# Replacements in a minibinder against a plasmid stabilization protein

The target is a plasmid stabilization protein from Hyphomicrobiales: MAAVVYSKRARADMLDLWLWIAEKNGPPIADTVIDRIEQRISSLERHPQMGPKRPDIARGARILVIERWLVLYTCDSDDVRIVRVIDGASDLRDIGWEE

The starting binder: MSSEAEEREEAIRFIIRLIRRYLRYSPDGDDDDARELLEALEEALAADRASGTPVDISQLSSSVRRKFRKFARRLARRLQHKARKIFKKALKAA

Modelled complex:
């Protein structure tokens, strides 16, 4: 099984997303949504290449679509690195990679 | 339980969930002030359930209240910046 690691930026993305949902819908709904996203991300342990490649975004980039959210990640050997977790309506040209 | 007491309890539960998420996603996973604050709030809430008395942050120690204010300021500043950035991006896309 692959190891899944979140980058610093991806951890910030997850916290920001939780706060955004919690402000709009309340903390219990935010917990439910974030737990669901984490569960889908954890499936990359068994299927690290399930997200299609996106070399147009960055070398080695892959995207996993979870409901209306996008998970940008790389997969090298058995290492899965979550780079970003963003709103699907975001402009991908504005997304920072590896910073 | 009064309406004010219900609102205070809900605010404390919100903060507890926020601190748990913050600690889960902290880069080092180590923030002693945040952990102490979380423990103090959880203890206060548990005592409230046992006694039926609403928990009140003002009744916590001065050290805990100081950590609470410090934590709240840290997150409020970060949240404001993110909101502004998202707003600017939306304006450019329009």
């Amino acid at each position: 099984m692959a190891a899944v690691v979140y980058s610093k930026r991806a951890r910030a993305d997850m916290l920001d997303l939780w706060l955004w949902i919690a402000e709009k819908n309340g903390p219990p709904i935010a917990d439910t949504v974030i737990d669901r996203i984490e569960q889908r991300i954890s499936s990359l342990e068994r299927h690290p290449q399930m997200g299609p490649k996106r070399p147009d975004i960055a070398r080695g980039a892959r995207i996993l679509v979870i409901e209306r959210w996008l998970v940008l990640y790389t997969c090298d050997s058995d290492d899965v690195r979550i780079v970003r977790v963003i709103d699907g309506a975001s402009d991908l040209r504005d997304i920072g990679w590896e910073e | 339980m009064s309406s004010e007491a219900e609102e205070r309890e809900e605010a404390i539960r919100f903060i507890i969930r926020l601190i748990r998420r913050y600690l889960r996603y902290s880069p080092d996973g180590d923030d002693d002030d945040a952990r102490e604050l979380l423990e103090a709030l959880e203890e206060a809430l548990a005592a409230d359930r046992a006694s039926g008395t609403p928990v009140d942050i003002s009744q916590l120690s001065s050290s805990v209240r100081r950590k609470f204010r410090k934590f709240a300021r840290r997150l409020a500043r970060r949240l404001q910046h993110k909101a502004r950035k998202i707003f600017k991006k939306a304006l450019k896309a329009a």

All structures and binding effects described here are computed, not measured.

## Trial 1

Q: Do the binder replacements R17→K + R21→K + P27→F leave predicted binding better or worse than in the parent sequence, the best design so far?

A: Neither; it looks about equal, and the parent stays. In the binder's first helix, both lysines still touch target W18, but K17 loses the salt bridge to target D31, and K21 keeps D31 while losing D35 and E38. Loop residue F27 reaches target K8, possibly compensating.

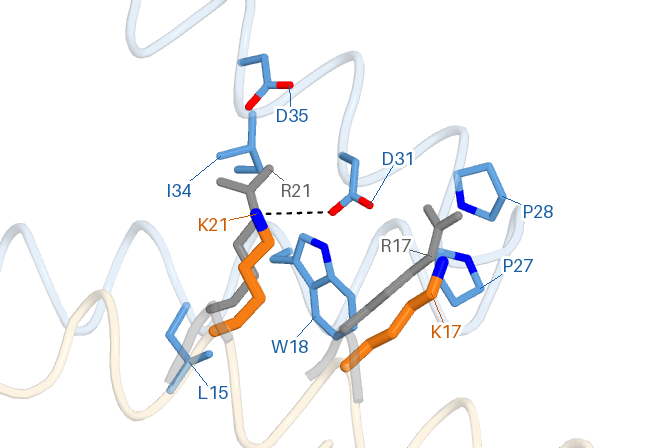
R21→K and R17→K, with old side chains gray, new ones orange, and target residues including W18, D31 and D35 blue. Dashes in these pictures mark polar contacts in a single prediction; the discussion ignores those that don't recur across predictions.

## Trial 2

Q: After R17→I + R78→M + L79→Y, does predicted binding go down?

A: Yes, so the parent stays. No reliable bound arrangement emerges. Uncharged residues cannot replace the salt bridges from binder R17 and R78 to target D31 and D16, but no single replacement can be blamed.

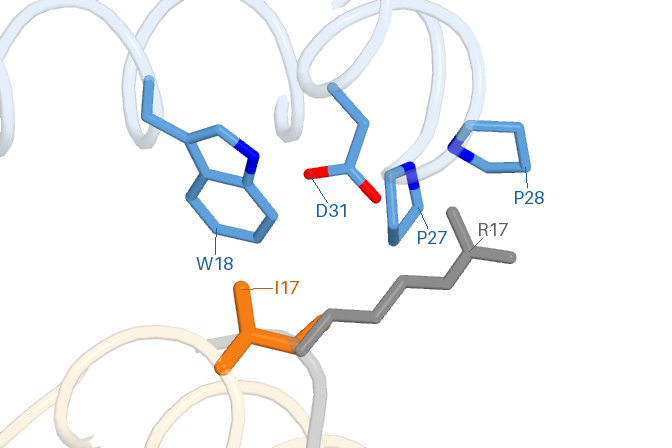
R17→I beside target W18, P27, P28 and D31.

## Trial 3

Q: How does Y25→P look for binding?

A: Very poor: predicted binding deteriorates sharply, and it is discarded. Binder Y25 lies against target R11, M14 and L15 and hydrogen-bonds to E38. The variant cannot be placed confidently; proline probably sacrifices that packing and distorts the end of the first helix.

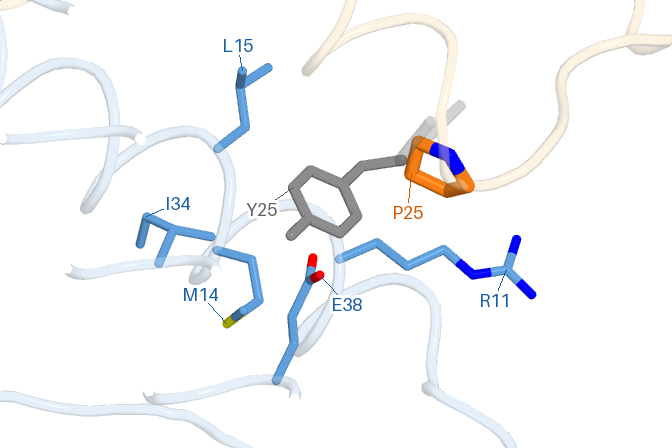
Y25→P, overlaid on the earlier design's pose, near target R11, M14, L15 and E38.

## Trial 4

Q: Is L18→K + R21→H + L79→S predicted to bind better or worse than the parent sequence?

A: Far worse, so it is dropped. Binder L18 rests on target W18 and L19, L79 also touches L19, and R21 pairs with the target's acidic side chains. The new placement is uncertain, but losing hydrophobic cover and charge pairing together is a plausible cause.

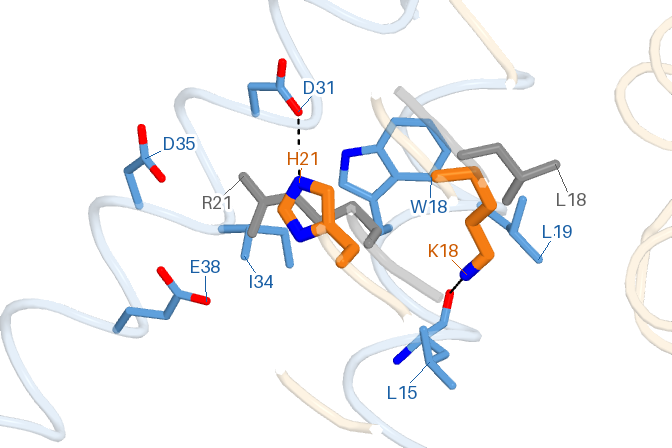
R21→H and L18→K near target W18, L19, D31, D35 and E38.

## Trial 5

Q: With L75→M, does predicted binding fall?

A: No, it rises, and this becomes the parent sequence. Binder L75, in the third helix, has no steady target contact, whereas the longer, flexible methionine reaches target L15. Binder R78 also settles against L15, and Q80 and K82 engage target E23, though L79 loses its packing on target L19. Fuller coverage of L15 probably helps.

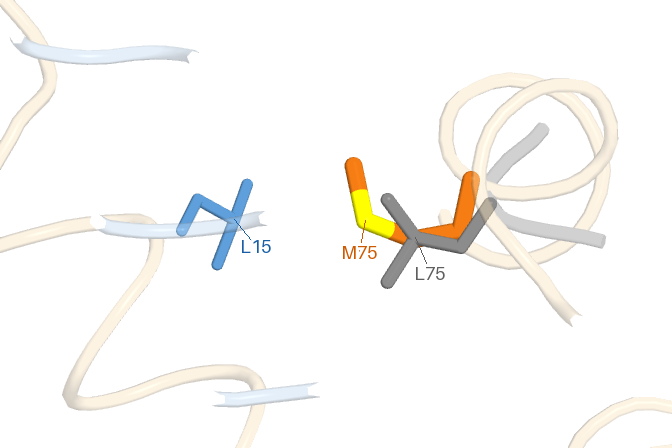
L75→M beside target L15.

## Trial 6

Q: What is the binding outlook for R17→F + R21→S + Y25→R?

A: Very poor: a large predicted loss, and the parent stays. No trustworthy pose is found. The replacements remove arginines that pair with target D31, D35 and E38 and put a charge where tyrosine covers target M14, likely undermining the first helix's hold.

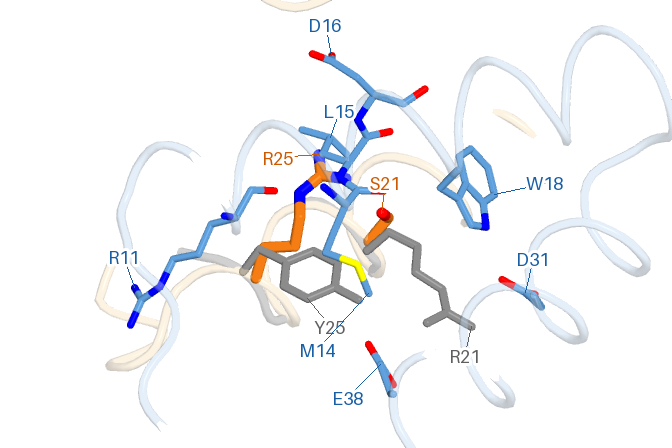
R21→S and Y25→R, overlaid on the earlier design's pose, near target R11, M14, W18, D31 and E38.

## Trial 7

Q: Does Y22→Q + P27→A leave modelled binding better or worse?

A: Far worse, and it is discarded. Binder Q22 packs against target L15, which Y22 only grazes, while A27 stays as marginal to target R11 as the proline. These contacts do not explain the loss.

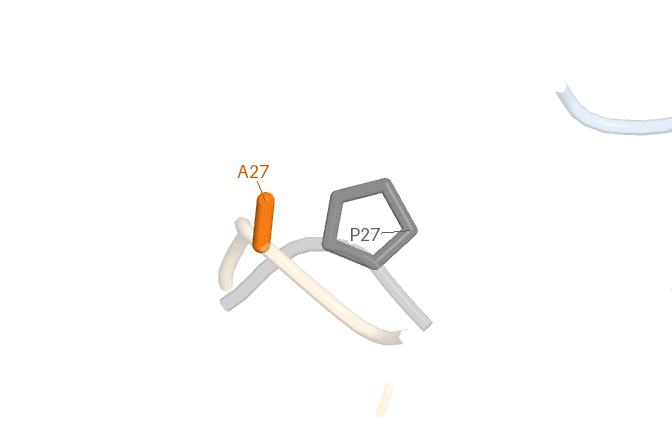
P27→A, with the old binder overlaid on the new pose and no target residue near enough to draw.

## Trial 8

Q: After H81→P, does predicted binding go down?

A: No, it goes up, giving a new parent sequence. Both residues merely brush target E23. Elsewhere, binder Y25 gains packing on target L15, and R24 loses packing on target E38. Position 81 begins the binder's fourth helix, where proline's rigidity may steady the backbone.

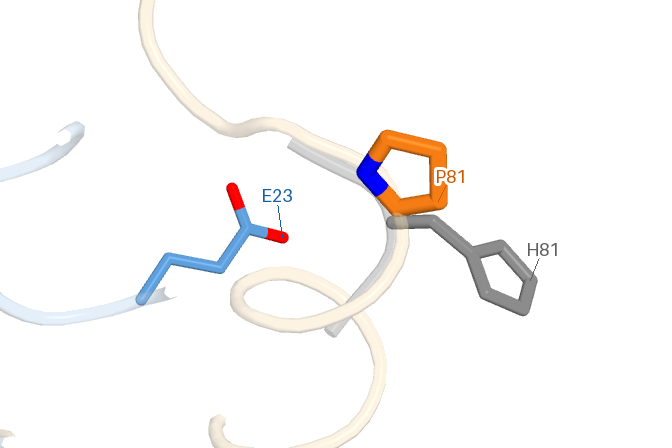
H81→P beside target E23.

## Trial 9

Q: How does P81→I look for binding?

A: Poor; predicted binding deteriorates, so proline stays. Isoleucine makes no steady target contact, and binder Y25 slips off target L15. Since proline outperforms both histidine and isoleucine, backbone shape seems to matter here more than direct contact.

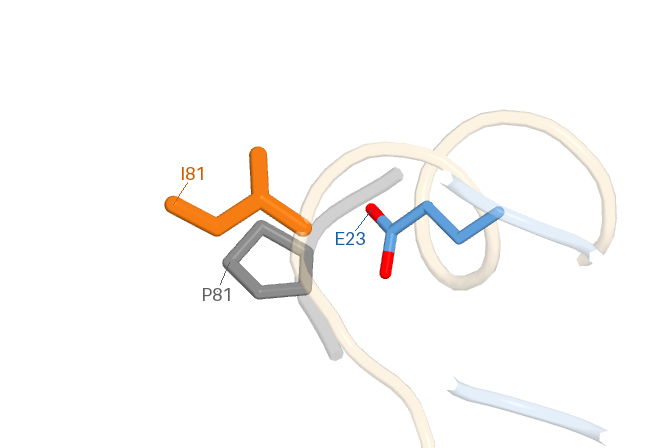
P81→I near target E23.

## Trial 10

Q: Is F14→A + R17→L + R21→A predicted to be better or worse than the parent sequence?

A: Far worse, and it is dropped. Binder A14 gives up the phenylalanine's packing on target W18 and A22. L17 keeps its packing but cannot pair with target D31, and A21 touches only W18, abandoning target I34, D31, D35 and E38. A new salt bridge from binder R24 to target D35 apparently cannot compensate.

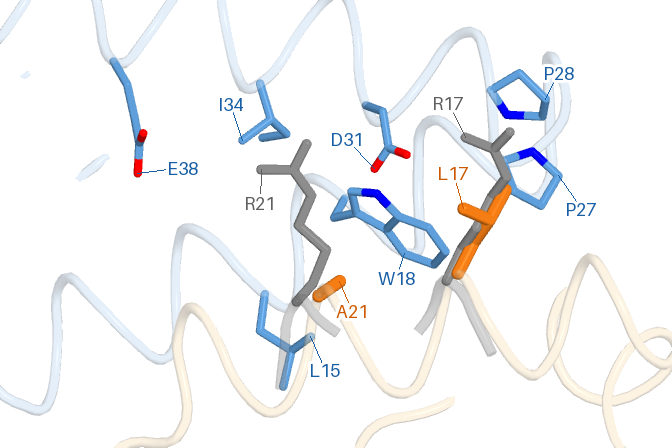
R21→A and R17→L near target W18, P27, D31, I34 and E38.

## Trial 11

Q: Does Y25→N lower predicted binding?

A: Yes, so tyrosine stays. Asparagine preserves the hydrogen bonds to target R11 and E38 but loses the ring's packing, including on target M14 and L15. Hydrogen bonding alone seems insufficient here.

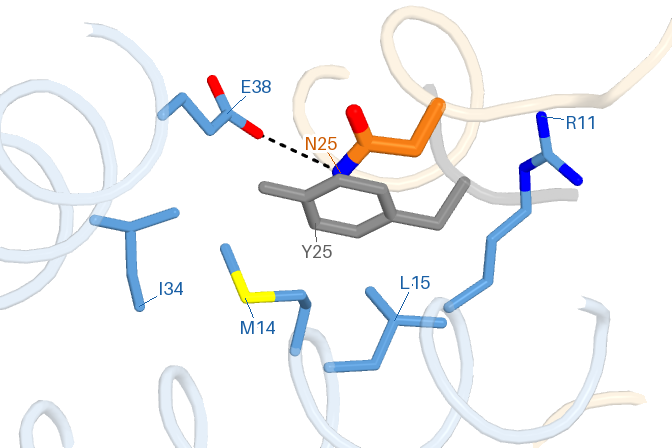
Y25→N among target R11, M14, L15 and E38.

## Trial 12

Q: What is the binding outlook for R21→F?

A: Poor; modelled binding weakens, and arginine stays. Phenylalanine packs against target M14, L15, W18 and I34 but forfeits the salt bridges to D31, D35 and E38, while binder Y25 loses target L15. This site seems to want a positive tip as well as a nonpolar stem.

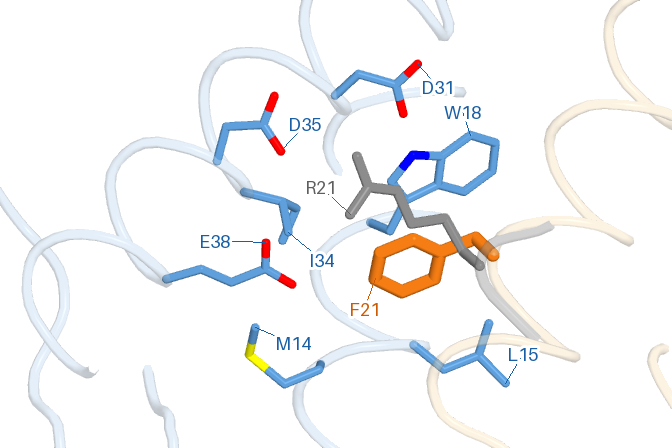
R21→F among target M14, L15, W18, D31, D35 and E38.

## Trial 13

Q: Does F14→V leave predicted binding better or worse?

A: Worse, so the parent stays. Binder F14 spans target W18, A22 and P27, while valine reaches only W18. Although hydrophobic, it is probably too small for this patch.

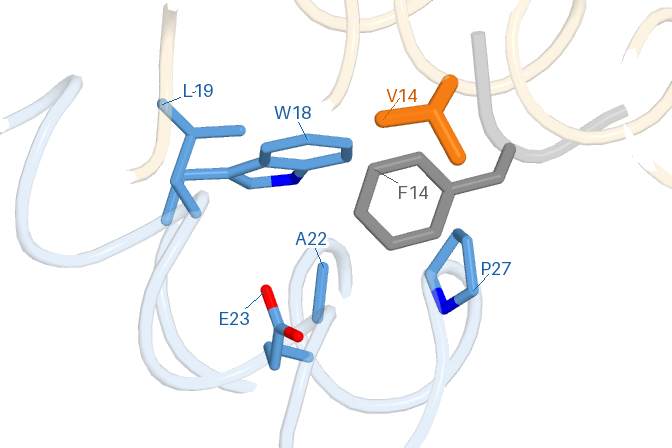
F14→V near target W18, A22 and P27.

## Trial 14

Q: After R24→E + S26→Y, does predicted binding go down?

A: No, it stays about level, and the parent is retained. Binder E24 turns a salt bridge with target E38 into a meeting of like charges, while Y26, in the loop, skims target R11, A12 and L15. Either the bridge matters little or the tyrosine offsets its loss.

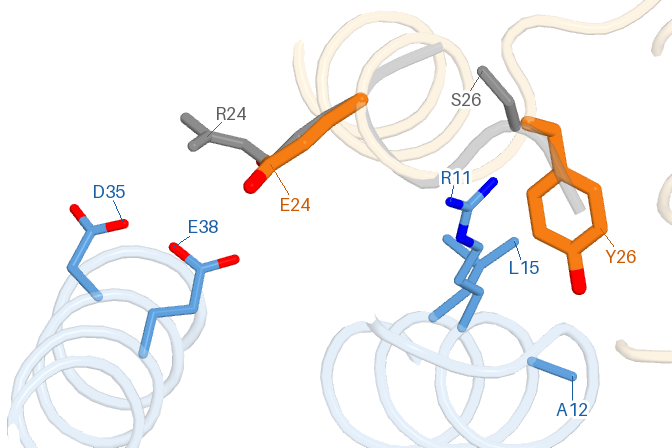
S26→Y and R24→E near target R11, A12, L15 and E38.

## Trial 15

Q: How does R17→G + Q80→G look for binding?

A: Promising: predicted binding improves, and both enter the parent sequence. Binder G17 loses the salt bridge to target D31 and hardly touches W18. In the loop, G80 trades packing on target E23 for a backbone hydrogen bond. Binder F14 and A83 now pack against E23, while K82 loses its bond there. A closer fit around E23 may be responsible, though neither glycine is tested alone.

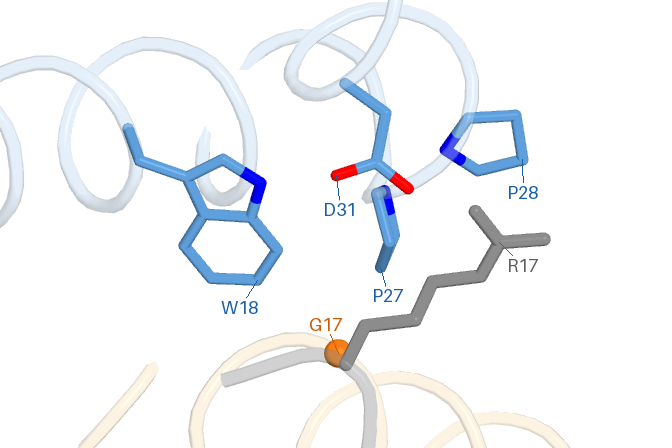
R17→G beside target W18, P27, P28 and D31.

## Trial 16

Q: Is A83→N predicted to bind better or worse than the parent sequence?

A: Worse, so alanine stays. Binder A83, in the fourth helix, nestles against target E23 and hydrogen-bonds to it through the backbone. Asparagine only grazes target L19 and E23, and G80's bond disappears too, suggesting that the larger side chain spoils a close fit.

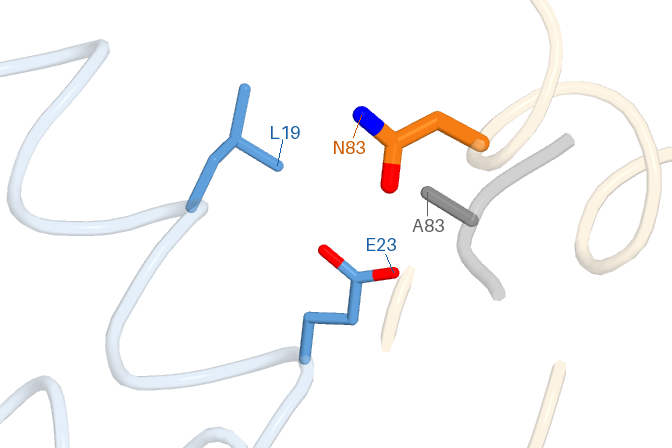
A83→N near target L19 and E23.

## Trial 17

Q: With Y25→L, does predicted binding fall?

A: No, it stays about level, and the parent keeps tyrosine. Leucine loses the hydrogen bond to target E38 but still covers target M14 and L15 and makes a backbone hydrogen bond with R11. Set beside asparagine's result, this suggests that hydrophobic packing is the main job of binder position 25.

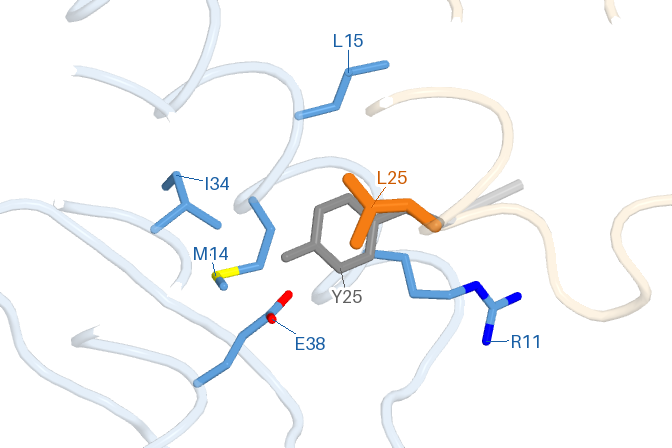
Y25→L among target R11, M14, L15 and E38.

## Trial 18

Q: How does R13→E + L23→V + L79→M look for binding?

A: Promising: predicted binding improves, and all three are kept. Like their predecessors, binder E13 just brushes target P27, V23 has no steady contact, and M79 skims target L19 and E23. Elsewhere, binder P27 gains packing on target A12 and M75 on L15, while R21 loses packing on D31. The benefit may be indirect, and no single replacement can be credited.

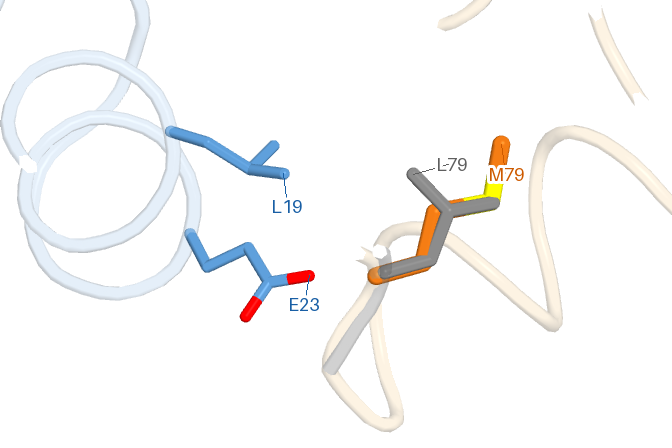
L79→M near target L19 and E23.

## What the target wants

The best design overall carries R13→E + R17→G + L23→V + L75→M + L79→M + Q80→G + H81→P. It has a confidently modelled interface and is predicted to bind far better than the starting binder.

Its sequence: MSSEAEEREEAIEFIIGLIRRYVRYSPDGDDDDARELLEALEEALAADRASGTPVDISQLSSSVRRKFRKFARRMARRMGPKARKIFKKALKAA

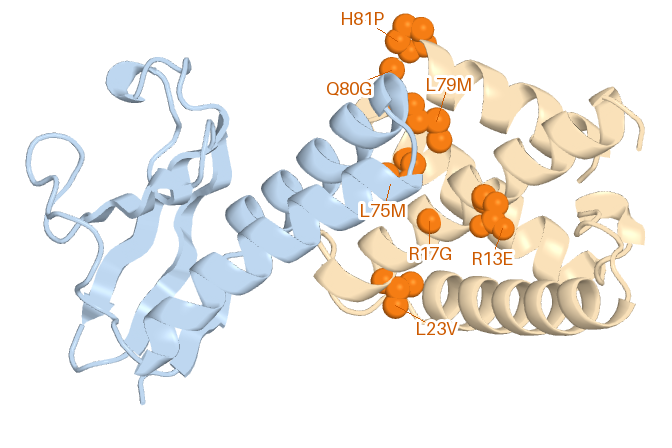
The final complex, with the target pale blue, the binder pale orange and side chains that differ from the start as orange spheres.

The predictions favor hydrophobic cover along the target's M14, L15, W18, L19 and A22. On the binder, that means a large ring at 14, tyrosine or leucine at 25, and methionine at 75 to reach target L15. Binder L18, Y22 and P27 also pack on the target, though none is tested alone.

They also favor a long, positive side chain at binder position 21, where arginine pairs with target D31, D35 and E38. Binder R24 and R78 form salt bridges of less certain value, and R17 is dispensable, at least alongside Q80→G. Near target E23, the preferred arrangement is compact: G80 and A83 offer backbone hydrogen bonds, with proline at 81.

The computed results argue against shrinking binder F14, removing the charge at 21, placing proline or a small polar residue at 25, putting asparagine at 83, or combining Y22→Q with P27→A.